Student: The target is a bacterial DUF4387 domain-containing protein: MNLSDVFDPSRGDTLYDLAEVMRSKNAGPLYLTFDMIFPDAAAYRRVLDSRVLTPELVSALYHVEQSDVSIVAFDAANAIKITIPRTGPTSGAPGDRDVYGAQQHEPLIGIRIPPAASSR

The starting design is a 66-residue minibinder: HLSRAERDRIARNFARYFLDNPLPLSPEQQRINDALNDYDRGDDAAFAEFLRLVAEYRKQMRLAAQ

Folding the sequences together gives this model.
């Protein structure tokens, strides 16, 4: 996979633009979770149905094993939760602690999501 | 007899309950979430399956607590 393609501005809106909430939190001592909550079903379905969010992408961004990545959809809540182990570097886009307040979920915020295919 | 609006509210509340769980869903919880997703995608019969799975899950939790 070419990671630069998923951040290409011509591919569409960013996850940051589409999500109502993007946050990270510790999940017990062993896990880190990222919640993405979307404002409506259309934004949620666009992201989910694009299939851009994959274990392959997440593992590449966070330097974890693909088999250790959990991505769970909650359709009735218009939400996606990604869970990874806390062991290893949390790498992401270049930046510091004051890059728009982003911390551990910073590598995800710029991922580009193409427009919904059914909307022509 | 639950209305469509009442079923939708129950589904949202349960999905939110699972979303707020910091740990990965257990296999039983994943089956419940799959039924909720099927219901939200238009499979009306999946709400009955969701209720059945929740009842079985609660029974297992009660037995494990004894």
């Amino acid at each position: 996979m070419n990671l630069s393609d998923v951040f290409d501005p011509s591919r569409g809106d960013t996850l940051y633009d589409l999500a109502e909430v993007m946050r990270s939190k510790n999940a017990g001592p062993l896990y880190l979770t990222f919640d993405m909550i979307f404002p409506d079903a259309a934004a949620y379905r666009r992201v989910l149905d694009s299939r851009v969010l994959t274990p392959e992408l997440v593992s590449a961004l966070y330097h974890v094993e693909q088999s250790d990545v959990s991505i769970v959809a909650f359709d009735a809540a218009n939400a996606i939760k990604i869970t990874i182990p806390r062991t290893g570097p949390t790498s992401g886009a270049p930046g510091d602690r004051d890059v728009y307040g982003a911390q551990q979920h910073e590598p995800l915020i710029g991922i580009r999501i193409p427009p919904a295919a059914s909307s022509r | 007899h639950l209305s469509r609006a009442e079923r939708d509210r129950i589904a949202r509340n349960f999905a939110r309950y699972f979303l707020d769980n910091p740990l990965p869903l257990s296999p039983e919880q994943q089956r419940i979430n799959d039924a909720l997703n099927d219901y939200d995608r238009g499979d009306d019969a999946a709400f009955a399956e969701f209720l059945r799975l929740v009842a079985e899950y609660r029974k297992q939790m009660r037995l494990a607590a004894q």

How does it sit?

Tutor: Every structure and binding effect we discuss is computed, not measured. On the binder's first helix, Phe18 and Leu19 lie against target Phe74. The following loop crosses target Ala27, Tyr31 and Thr83, and the second helix runs beside target residues Ala73 to Ala76. This design is the current lead.

Student: Binder Phe18 and Leu25 both touch target Phe74. What do Phe18Gly and Leu25Ala do together?

Tutor: That mutant is expected to be a much weaker binder, with no reliable placement on the target. Shrinking both side chains probably strips nonpolar cover from Phe74, and glycine may also loosen the helix.

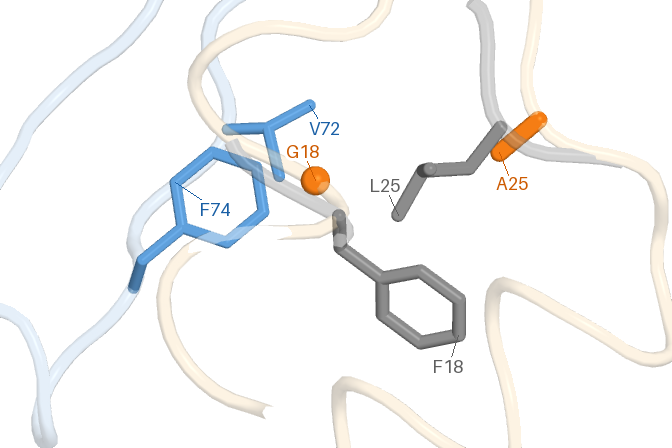
Phe18Gly and Leu25Ala, overlaid on the earlier pose near target Val72 and Phe74, with old side chains gray, new ones orange and target residues blue. Here and below, any dashes link polar atoms that lie close in one sampled model; the description keeps to bonds found in a majority of the models.

Student: Binder Asp40 touches target Ala76 and the similarly charged Asp75. What about Asp40Leu?

Tutor: A weaker binder is expected, and its pose is uncertain. Removing the repulsion is apparently not enough; leucine's shape may fit poorly here.

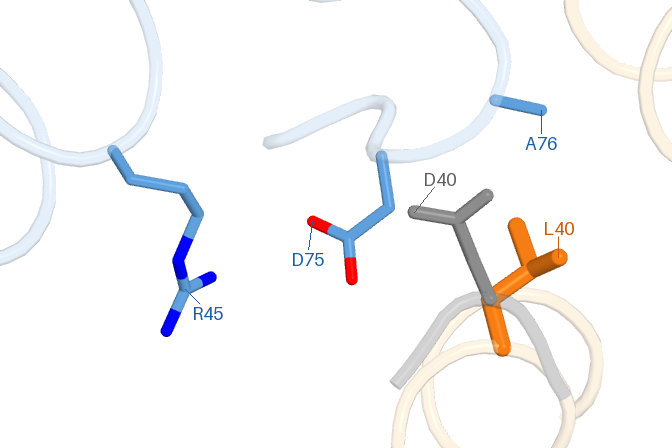
Asp40Leu near target Arg45, Asp75 and Ala76.

Student: Binder Asn33 hydrogen-bonds to the target's Ala73 backbone and touches Phe74, while binder Arg41 forms a salt bridge with target Asp75. Suppose we combine Asn33Trp and Arg41Tyr?

Tutor: Expect a far weaker binder, without a dependable pose. Losing polar contacts while adding two bulky rings could explain it.

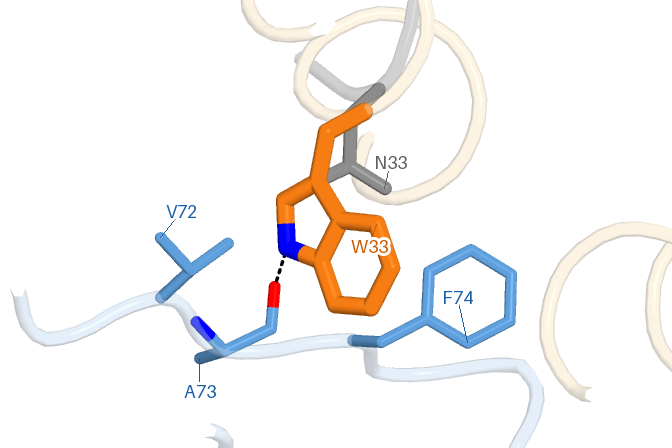
Asn33Trp beside target Val72, Ala73 and Phe74.

Student: And Asn33Phe alone, at that same spot?

Tutor: This too is expected to be a much weaker binder that finds no clear placement. Phenylalanine's side chain cannot hydrogen-bond to the target backbone, which likely matters more than offering target Phe74 an aromatic neighbor.

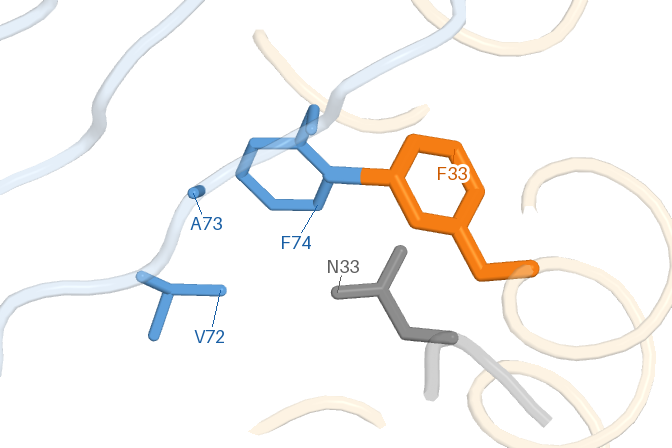
Asn33Phe beside target Val72, Ala73 and Phe74.

Student: Binder Ala11 only grazes target Ala76, as binder Asp20 does target Arg23 and Lys25. How about Ala11Leu with Asp20Tyr?

Tutor: The prediction is a far weaker binder with no trustworthy pose. Such faint original contacts don't explain the drop.

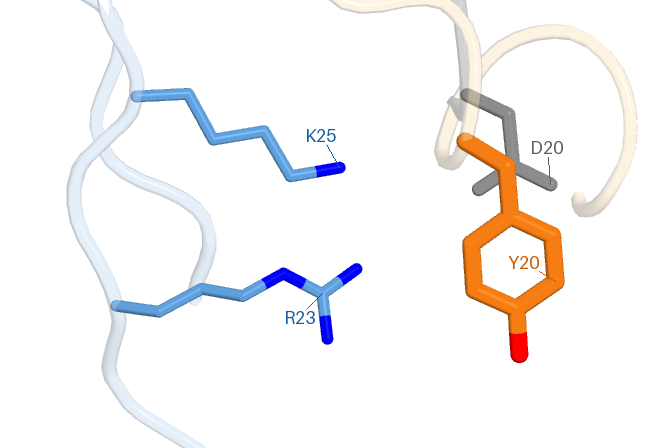
Asp20Tyr near target Arg23 and Lys25.

Student: In the binder's loop, Pro22 rests on target Ala27. What does Pro22Asp do?

Tutor: Predicted binding is about the same, so the change isn't kept. Aspartate retains that contact and adds a salt bridge with target Lys25, perhaps offset by the loss of proline's rigidity.

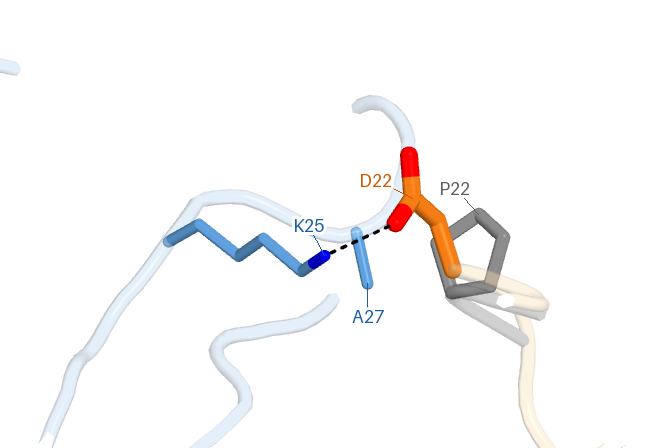
Pro22Asp with target Lys25 and Ala27.

Student: Binder Leu23 also touches target Ala27. What if Leu23Arg accompanies Asp40Leu, beside target Asp75?

Tutor: The pair is expected to give a weaker binder, again of uncertain placement. Asp40Leu does that alone, so we learn little about the arginine.

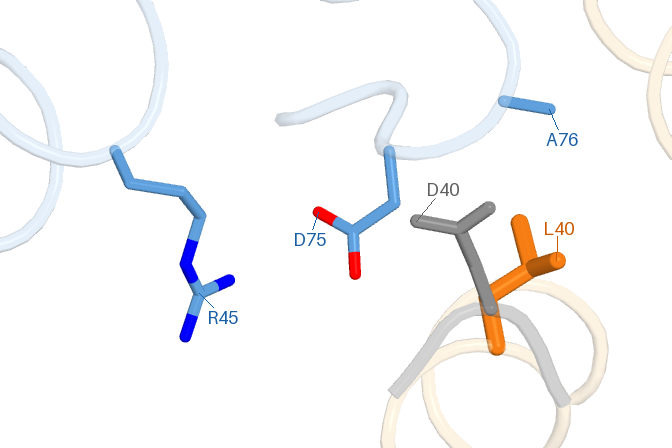
Asp40Leu in the double mutant, near target Arg45, Asp75 and Ala76.

Student: How about Phe18Ile, against target Phe74, with Asp20Val, near target Arg23?

Tutor: That mutant is predicted to be a weaker binder, and its pose is unresolved. Both new side chains branch close to the backbone, which may strain the first helix.

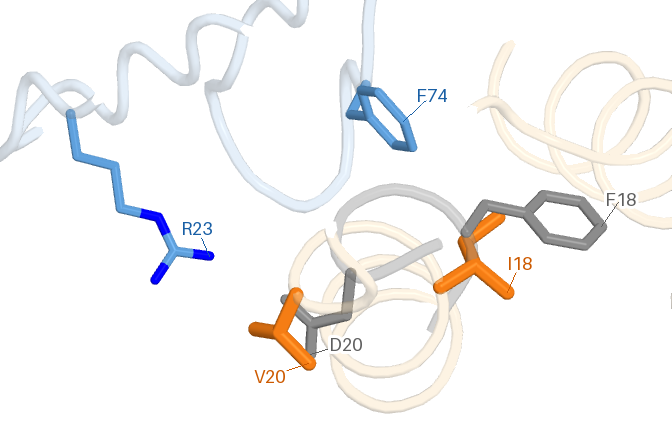
Phe18Ile and Asp20Val with target Arg23 and Phe74.

Student: Leu23Gly removes a side chain that touches target Ala27. What happens?

Tutor: It is expected to be a stronger binder and becomes the current lead. The glycine's backbone hydrogen-bonds to target Thr33 and Lys81, and a backbone bond to Lys81 shifts from binder Leu19 to Phe18. Glycine's flexibility probably lets the loop settle against the target's strands.

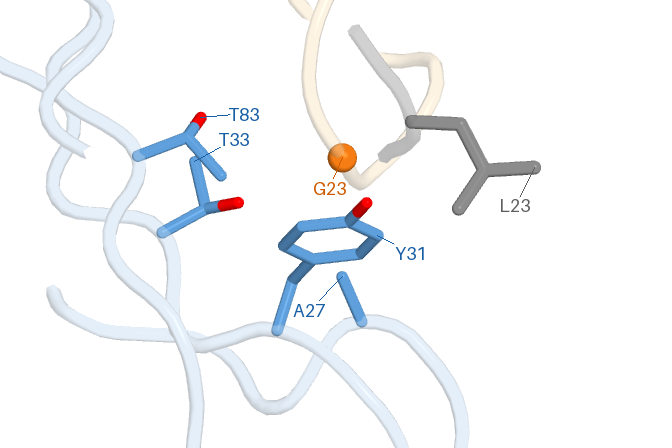
Leu23Gly among target Ala27, Tyr31, Thr33 and Thr83.

Student: Now binder Phe18 touches target Phe74, and both it and binder Asn21 make backbone hydrogen bonds to target Lys81. What about Phe18Leu with Asn21Gln?

Tutor: A much stronger binder is expected, so both changes join the current lead. Leu18 still meets target Phe74, and Gln21 keeps its backbone bond. Binder Leu19 now leans on target Lys81 and takes back the hydrogen bond from position 18. Leucine may seat the helix better, but neither change is tested alone.

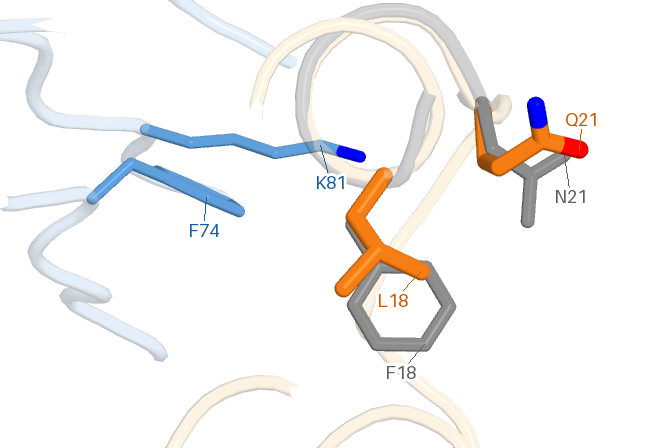
Phe18Leu and Asn21Gln with target Phe74 and Lys81.

Student: Binder Gly23 still bonds to target Lys81, and binder Asp40 touches target Asp75. What do Gly23Tyr and Asp40His give?

Tutor: A weaker binder than the current lead, by prediction. Tyrosine lies on target Ala27 and Gly28, and histidine on target Asp75 and Ala76, but binder positions 21 and 23 lose their backbone bonds to target Lys81. A side chain at 23 may displace the loop, though histidine could contribute.

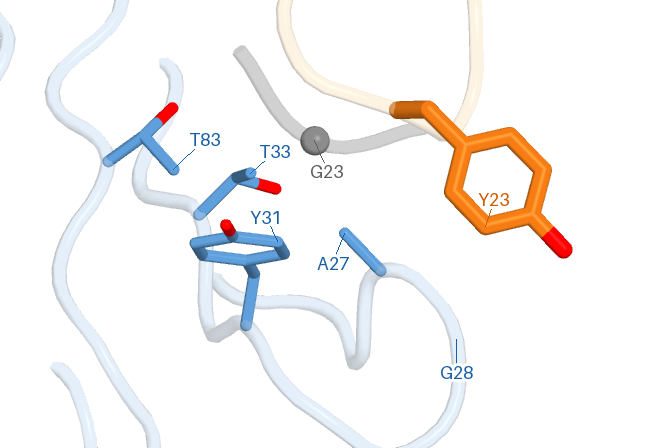
Gly23Tyr among target Ala27, Gly28, Tyr31, Thr33 and Thr83.

Student: Binder Asn37 hydrogen-bonds to the backbone of target Ala73 and Asp75. How does Asn37Ile fare?

Tutor: It is expected to be a far weaker binder. Isoleucine only brushes those residues, and losing the amide's hydrogen bonds is the likely cost.

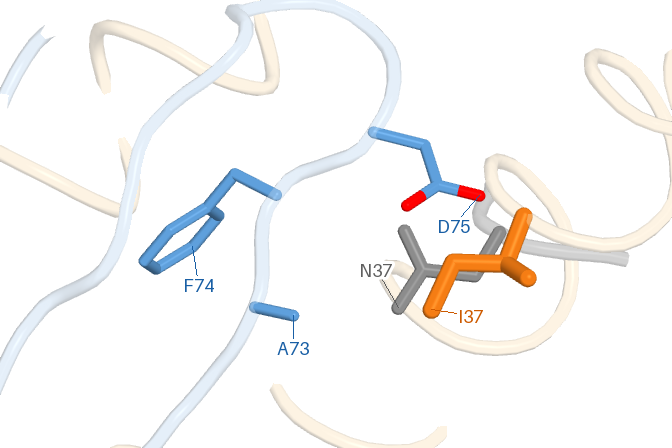
Asn37Ile beside target Ala73, Phe74 and Asp75.

Student: And Asn33Met, replacing the other asparagine bonded to target Ala73?

Tutor: The expectation is again a much weaker binder. Methionine touches target Phe74 without making the hydrogen bond, and binder Leu18 loses contact with that ring. Since flexible and aromatic replacements all fare badly, the amide seems to be what counts.

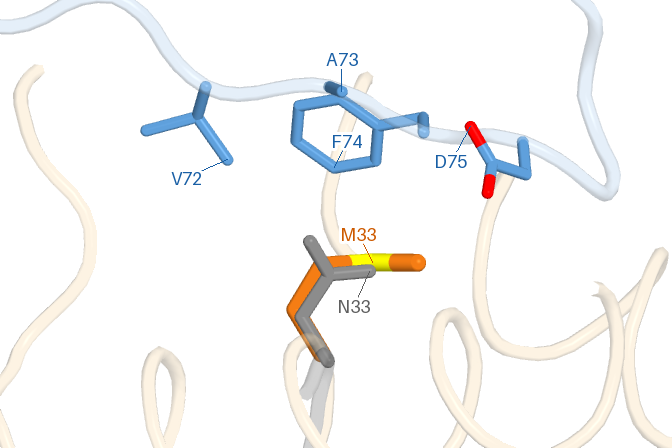
Asn33Met beside target Val72, Ala73, Phe74 and Asp75.

Student: What about Asn37Val with Arg41Leu, where both old residues engage target Asp75?

Tutor: Together they are predicted to make a much weaker binder. Valine hardly reaches Asp75, and leucine finds no lasting contact. Given Asn37Ile, losing the asparagine may be explanation enough.

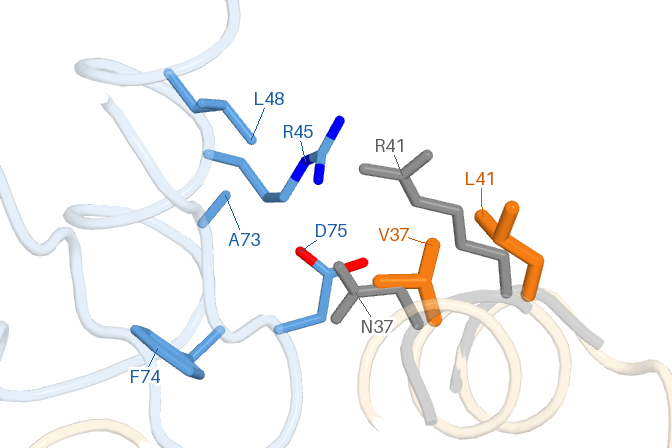
Asn37Val and Arg41Leu near target Arg45, Leu48, Ala73, Phe74 and Asp75.

Student: Binder Arg41 pairs with target Asp75 but also sits near target Arg45. What if Arg41Glu reverses its charge?

Tutor: Expected binding hardly changes, and the current lead stays. Glutamate gives up the salt bridge and sits near Asp75's like charge, but relief from Arg45's repulsion may compensate.

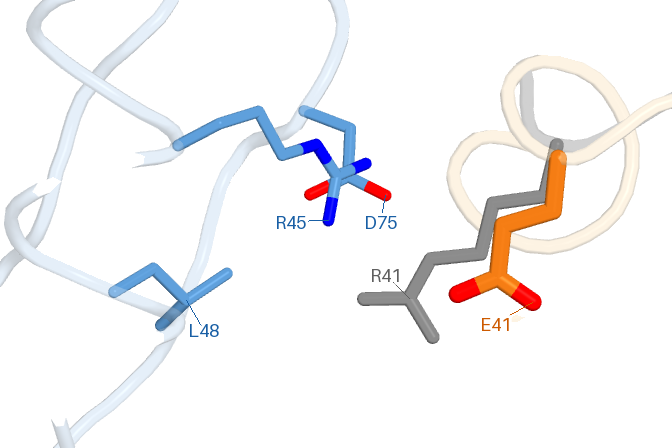
Arg41Glu near target Arg45, Leu48 and Asp75.

Student: Binder Pro24 rests on target Tyr31 and Thr83, and binder Asp40 still faces target Asp75. How about Pro24His with Asp40Val?

Tutor: This mutant is expected to be a stronger binder and becomes the current lead. Histidine keeps proline's partners, while valine touches target Asp75 and Ala76 without repulsion. Binder Leu18 and Asp20 gain backbone bonds to target Lys81 and Lys25, respectively. Compact valine may fit where leucine doesn't, but the gain could equally come from histidine.

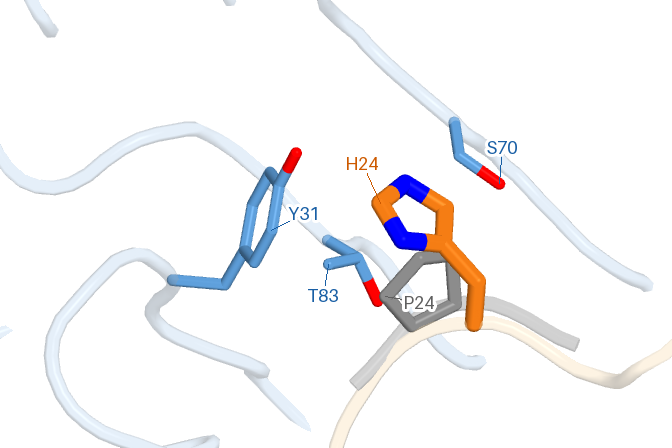
Pro24His with target Tyr31, Ser70 and Thr83.

Student: Which design is best overall?

Tutor: That one, carrying Phe18Leu, Asn21Gln, Leu23Gly, Pro24His and Asp40Val. Its interface is confidently modelled, and it is expected to be a much stronger binder than the start: HLSRAERDRIARNFARYLLDQPGHLSPEQQRINDALNDYVRGDDAAFAEFLRLVAEYRKQMRLAAQ

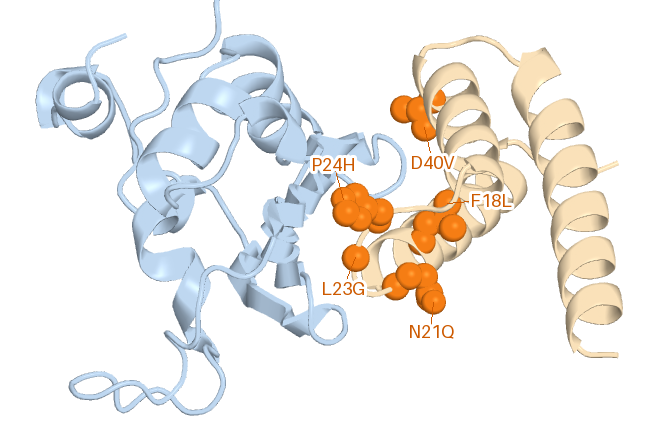
The whole final complex, with the target pale blue, the binder pale orange and side chains that differ from the start as orange spheres.

Student: So what does this target want from a binder?

Tutor: The predictions favor nonpolar side chains around target Phe74, here leucines at binder positions 18, 19 and 25, and asparagines at 33 and 37 that hydrogen-bond to the target backbone. They also favor glycine at binder position 23, in a loop whose backbone meets target Thr33 and Lys81. The binder's Leu18 with Gln21, and His24 with Val40, are supported only as pairs, while position 41 tolerates either charge. The predictions argue against hydrophobic replacements for either asparagine, bulk at 23, leucine at 40, and shrinking 18 and 25 together.